Scientist: The target is a DUF4258 domain-containing protein from Bacillota: MSAKVIKAFRKRIEENVKKLFKEGSVKWDPHALAELDNDDITTEEVKAAIDSIELIELYWTHGYYSPKCLLYISIPGKPHTHIVTILSDTHVYVKTGYIVSDAKKFKSDGKTRVKDFEK

The starting nanobody, numbered sequentially along its chain, is: QVQLVESGGGSVQAGGSLRLSCAASGNVSSVFAVGWFRQAPGKEREGVAALIPFVFERYYADSVKGRFTVSLDNAKNTVYLQMNSLKPEDTALYYCAASLNYDTSRVLSPDNYAYWGQGTQVTVSA

Here is the predicted structure of the unmutated complex.
């Protein structure tokens, strides 16, 4: 899938995630709940901040149609936060969520991957 | 290369329902669109429905809107066509197909698709 195609659909993905969150059509993976809880982030805080999401990356596991979406989210009172979702037509599935802490992987904005964008 | 296998065809009376399945294998993550097509005897193959998986956008021929629904089970790499309120004119050999081309204006055009299943027969009696 070319980078041009992914950029062309960025806004649609963000809008679909926001819409499904606002409709309450969210399913939380138990792993995501545990990781968010470890970082003192509630699902209500994520929901309340959903309009702040920005799509950072799309990544496919070999043999699957739908990618995982890496989303930046700005939660008031928390450091830069990521959530990882899988989008469907009826629900957004939150697979994981965490405070961005690895400066080797992401720049200080919490959105720009270090070095992987040069490849 | 993507391999596609259809199933779920059969005979049903008008007003009935069938669900077709299209199981995919191979380099599935390269697929931009999955389409359902049909061909009645003596007619050209025509687009019925399509799905762009990574944004879950759906497209339908006018003749099937409101009656047919395309969906995806990503865990099984299977796209479904739920066919409700079937009519005799829906009788055809149904194919699923995969396209690597990102042109959304052509998602119901057979010429846009490189990989095809073997087809499954749907027969609707009056």

Colleague: All structures and outcomes here come from computed predictions, not from measurements.

Scientist: Does Pro53Phe, in the binder's CDR2, do anything to predicted binding?

Colleague: Yes, it weakens it, so the starting design remains the incumbent. Pro53 rests against the target's Tyr65, whereas the variant has no reliable pose. Phenylalanine may be too bulky here, or the loop may need proline's rigidity.

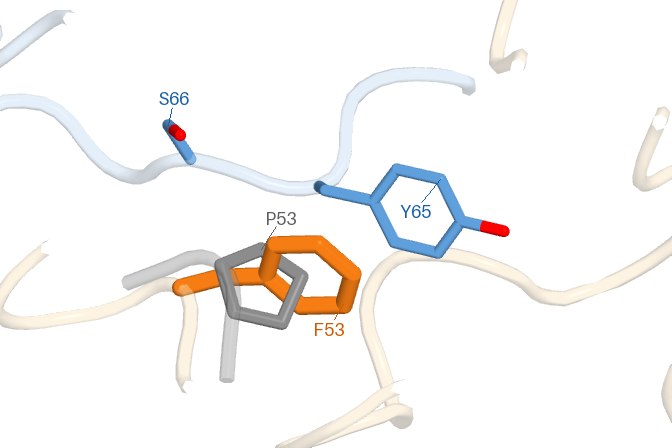
Pro53Phe beside target Tyr65 and Ser66, with the old side chain gray, the new one orange and target residues blue. Only one of the repeated predictions is pictured each time, with dashes for its possible hydrogen bonds; the description keeps to bonds found in a majority of the models.

Scientist: Is the CDR2 variant Glu57Leu predicted to bind more tightly or more loosely?

Colleague: More tightly, and it becomes the incumbent. Glu57 forms a salt bridge with the target's Arg12. Leucine gives that up but still lies against Arg12 and also reaches Phe9. Covering this helical surface with a nonpolar group seems worth more than the charge pair.

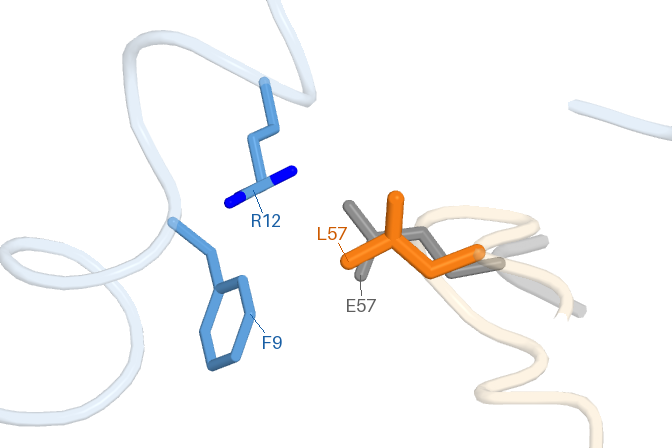
Glu57Leu with target Phe9 and Arg12.

Scientist: Is binding expected to improve with Asn27Asp in CDR1 plus Leu57Ser?

Colleague: No, it is far worse. Asp27 only grazes the target's His62, which Asn27 packs against. Ser57 hydrogen-bonds to Arg12 but loses leucine's packing there and on Phe9. Lost nonpolar contact is a plausible cause, though either mutation could be responsible.

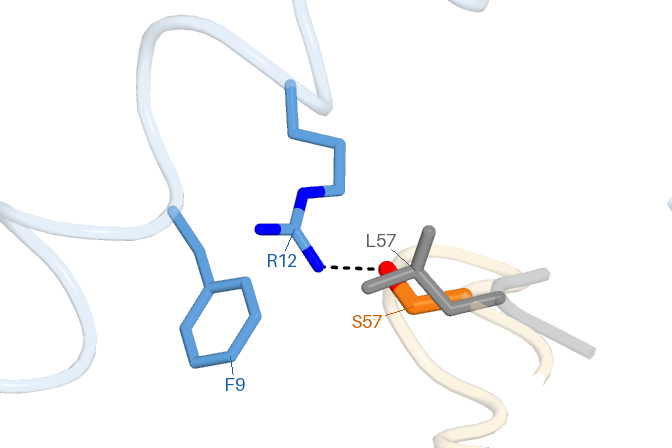
Leu57Ser with target Phe9 and Arg12.

Scientist: Do Ser29Asn in CDR1 and Phe56Tyr in CDR2 undermine the incumbent's predicted binding?

Colleague: No, they build on it, and both carry forward. Ser29 touches the target's Trp60; asparagine extends that to Thr61 and His62, hydrogen-bonding to His62 and the Gly63 backbone. Tyr56 keeps phenylalanine's packing on target Leu87, Ser88 and Asp89 and, now bearing a hydroxyl, bonds to Ser66 and the Leu87 backbone. Both add polar contacts without sacrificing packing, so I can't divide the credit.

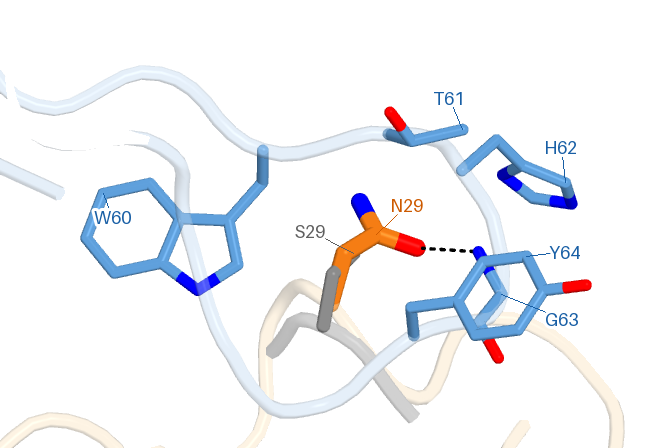
Ser29Asn beside the target loop from Trp60 to Tyr64.

Scientist: Tyr56Arg: keep or toss?

Colleague: Toss; predicted binding worsens sharply. Arginine retains the hydrogen bonds to the target's Ser66 and Leu87 and adds a salt bridge with Asp89, but keeps its packing only on Ser88. A flexible, charged chain is apparently a poor substitute for the ring.

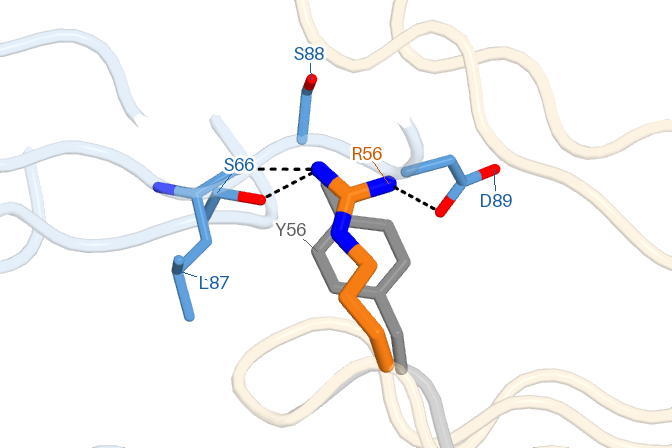
Tyr56Arg with target Ser66, Leu87, Ser88 and Asp89.

Scientist: Does pairing Asn27Leu with Asn29Tyr do anything to binding?

Colleague: Yes, it weakens it greatly in the prediction. Asn27 packs on and hydrogen-bonds to the target's His62, while Leu27 finds no lasting contact. Tyr29 still touches Trp60 and His62 but loses Thr61 and the hydrogen bonds to His62 and Gly63. This loop may prefer compact polar partners, though the mutations' effects are entangled.

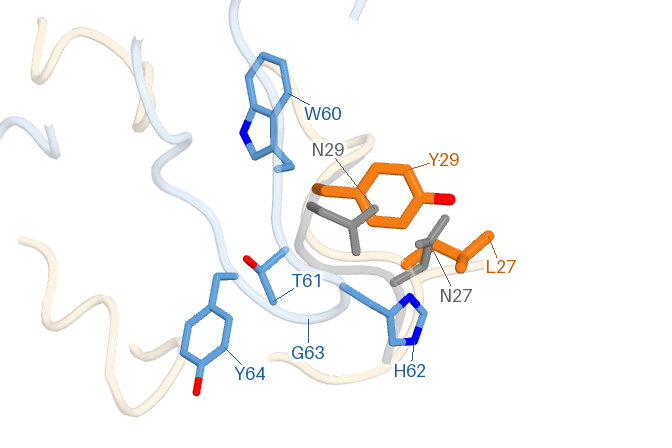
Asn27Leu and Asn29Tyr near target Trp60, Thr61, His62 and Gly63.

Scientist: With Asn29Tyr and Leu57Ile together, is modelled binding tighter or looser?

Colleague: Much looser. Tyr29 again lacks asparagine's hydrogen bonds. Ile57 contacts the target's Phe9 and Arg12, where the incumbent's leucine now touches only Arg12. That points suspicion toward position 29, without clearing isoleucine.

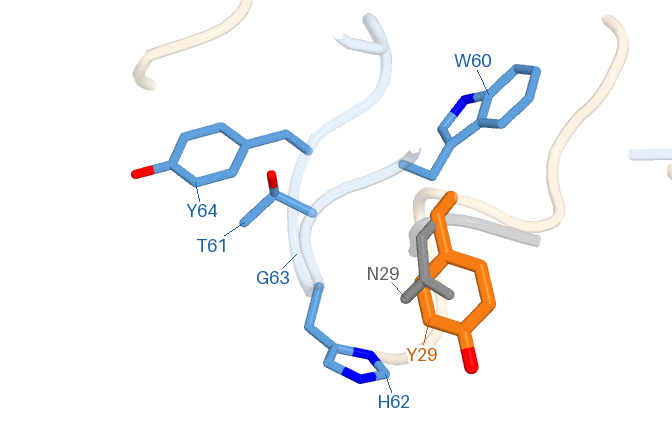
Asn29Tyr near target Trp60, Thr61, His62 and Gly63.

Scientist: Does the nanobody bind better with Asn29Leu alone?

Colleague: No, it is predicted to be far worse. Asn29's contacts along the target's Trp60 to Gly63 give way to a complex that can't be placed with confidence. Leucine is similar in size but has no side-chain hydrogen bonding, which suggests that the amide matters.

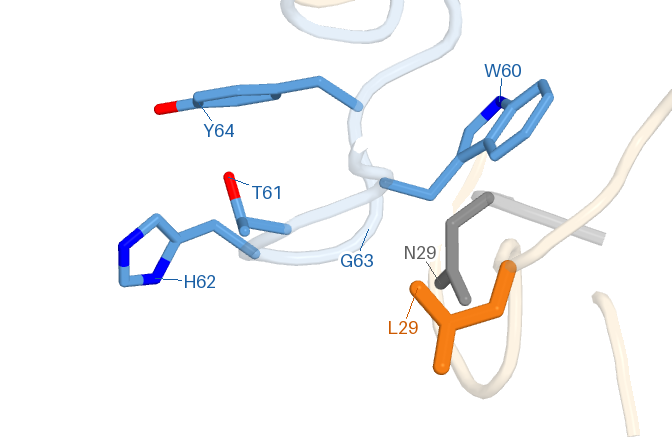
Asn29Leu beside the target loop from Trp60 to Tyr64.

Scientist: Does Gly26Ala, in CDR1, undermine what the incumbent does well?

Colleague: Yes, predicted binding suffers badly. Gly26 only brushes the target's His62 and Gly63, and the alanine variant has no dependable pose. Such faint contacts don't explain the loss. Perhaps the loop needs a backbone shape that glycine adopts most easily.

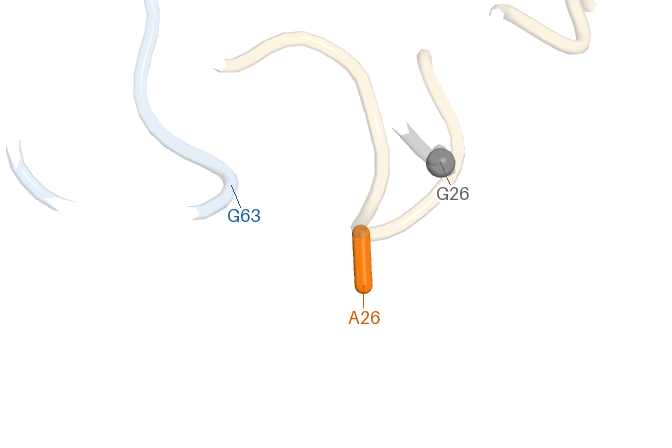
Gly26Ala near target Gly63.

Scientist: Val28Trp, also in CDR1: keep or toss?

Colleague: Toss; computed binding falls steeply. Val28 nestles against the target's Gly63, Tyr64 and Tyr65. With tryptophan no convincing pose emerges, possibly because its large ring system overfills that space.

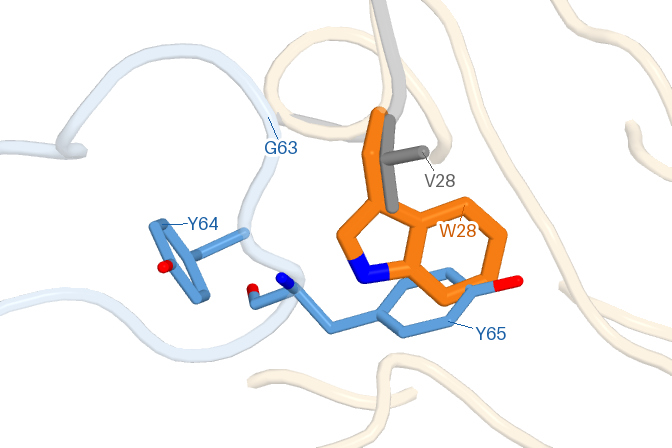
Val28Trp laid onto the earlier design's pose, with target Gly63, Tyr64 and Tyr65.

Scientist: Does Tyr102Glu, in CDR3, do anything to predicted binding?

Colleague: Yes, it strengthens it, giving a new incumbent. Tyr102 packs on the target's Val5. Glutamate keeps that contact, reaches Met1 and hydrogen-bonds to both the backbone and side chain of Ser2. The binder's Phe32 also gains contact with Val5. A carboxylate probably suits the hydrogen-bond donors at the start of this target helix.

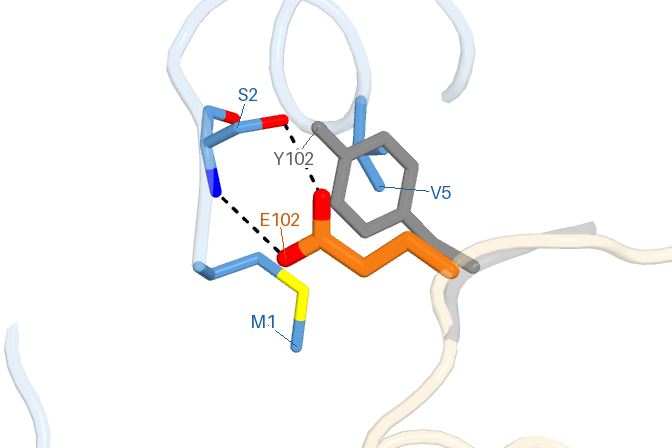
Tyr102Glu with target Met1, Ser2 and Val5.

Scientist: Is Gly26Ser expected to bind more tightly or more loosely?

Colleague: Far more loosely. Like glycine, serine hardly touches the target's His62, but contacts shift elsewhere. New hydrogen bonds to the target's Tyr65 and Leu87 appear, while binder Phe54 leaves Trp60 and binder Tyr56 loses its bond to Ser66. Taken with the alanine result, this suggests that even a small side chain disturbs how the nanobody sits.

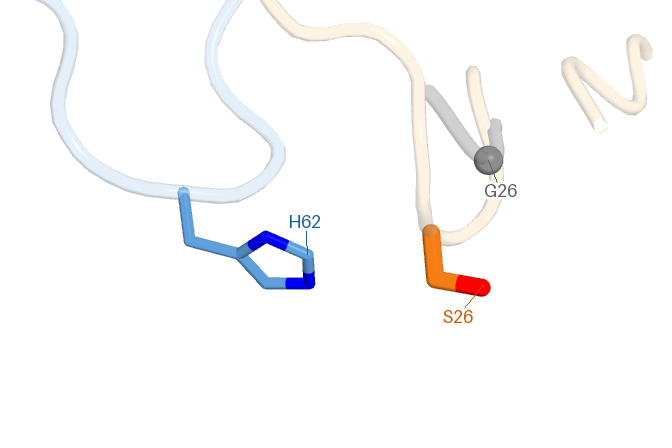
Gly26Ser near target His62.

Scientist: Does predicted binding get better with Tyr56Gly?

Colleague: No, worse. Tyrosine's packing and its hydrogen bonds to the target's Ser66 and Leu87 vanish, leaving glycine faintly touching Asp89. Neighbouring binder Val55 also loses contact with target Arg12. The tyrosine side chain seems to contribute, although the contacts don't explain why removing it costs less than arginine does.

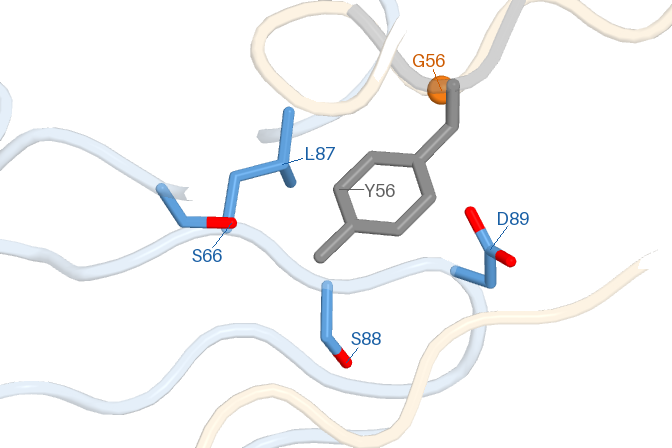
Tyr56Gly with target Ser66, Leu87, Ser88 and Asp89.

Scientist: Do Asn27Asp and Tyr56Ser together undermine the incumbent?

Colleague: Yes, modelled binding drops. Asp27 again slackens the contact with the target's His62. Ser56 hydrogen-bonds to Asp89 but replaces neither tyrosine's packing nor its bonds to Ser66 and Leu87. The result resembles that of glycine alone, so losing the ring could account for it, leaving Asp27's share uncertain.

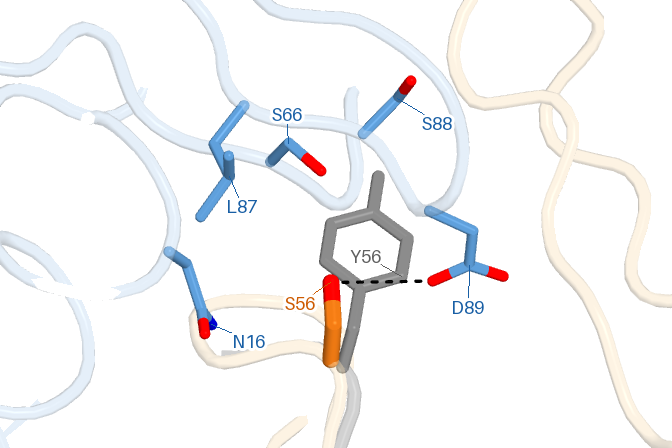
Tyr56Ser with target Asn16, Ser66, Leu87, Ser88 and Asp89.

Scientist: Glu102Ile: keep or toss?

Colleague: Toss; predicted binding is much weaker. Isoleucine loses glutamate's hydrogen bonds to the target's Ser2 and its packing on Met1, and only skims Lys4, Val5 and Phe9. Since tyrosine also trails glutamate, this site appears to reward a well-placed hydrogen-bond acceptor over nonpolar bulk.

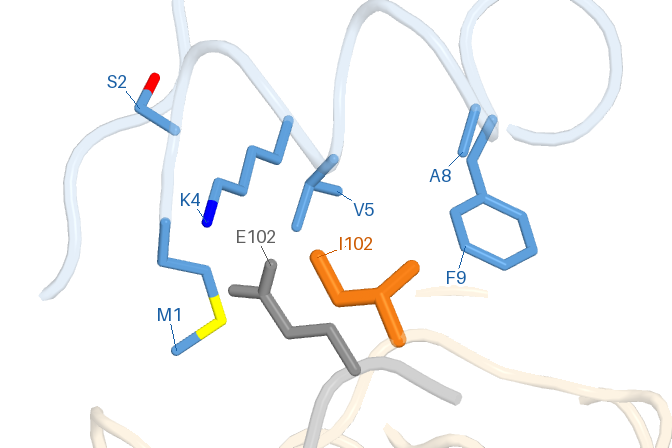
Glu102Ile with target Met1, Ser2, Lys4, Val5, Ala8 and Phe9.

Scientist: Which design comes out best overall?

Colleague: The one carrying Ser29Asn, Phe56Tyr, Glu57Leu and Tyr102Glu. It is predicted to bind far better than the start, with a confidently modelled interface.

Its sequence is: QVQLVESGGGSVQAGGSLRLSCAASGNVNSVFAVGWFRQAPGKEREGVAALIPFVYLRYYADSVKGRFTVSLDNAKNTVYLQMNSLKPEDTALYYCAASLNEDTSRVLSPDNYAYWGQGTQVTVSA

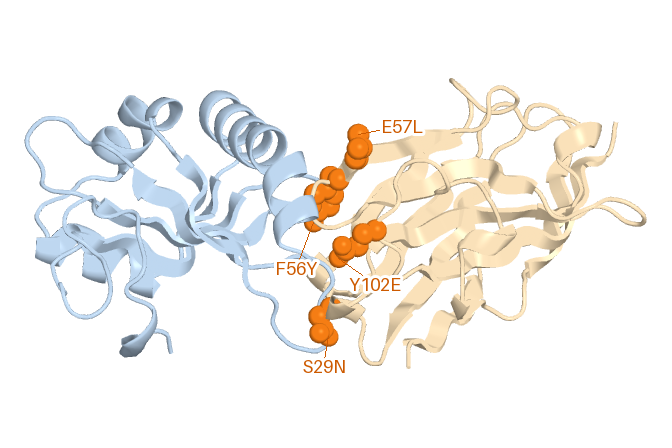
The final complex, with the target pale blue, the binder pale orange and the side chains that differ from the start as orange spheres.

Scientist: So what does this target want from a binder?

Colleague: The predictions favor a snug, largely nonpolar surround for the target's Tyr65, supplied by binder Ala24, Val28, Val31, Val34, Pro53, Leu72 and Val79, with framework Asn74 and Asn77 bonding to the same loop's backbone. Binder Phe32, Phe54 and Val55 cover the target's helical face around Val5, Phe9 and Ile13, and Arg58 pairs with target Asp89. Of these binder residues, only Val28 and Pro53 are probed by mutation.

Around that core, they favor asparagine at binder position 29 for the target's Trp60 to Gly63 loop, tyrosine at 56 for Ser66 and Leu87 to Asp89, leucine at 57 against Arg12, and glutamate at 102 for Ser2. Gly26 is best left alone, and Asn27 is a reasonable default, though it only ever changes alongside another mutation.

They disfavor large aromatics at 28 and 53, leucine and probably tyrosine at 29, isoleucine at 102, and arginine or very small residues at 56. At both 56 and 57, the designs with better packing are predicted to bind more tightly than those offering a salt bridge.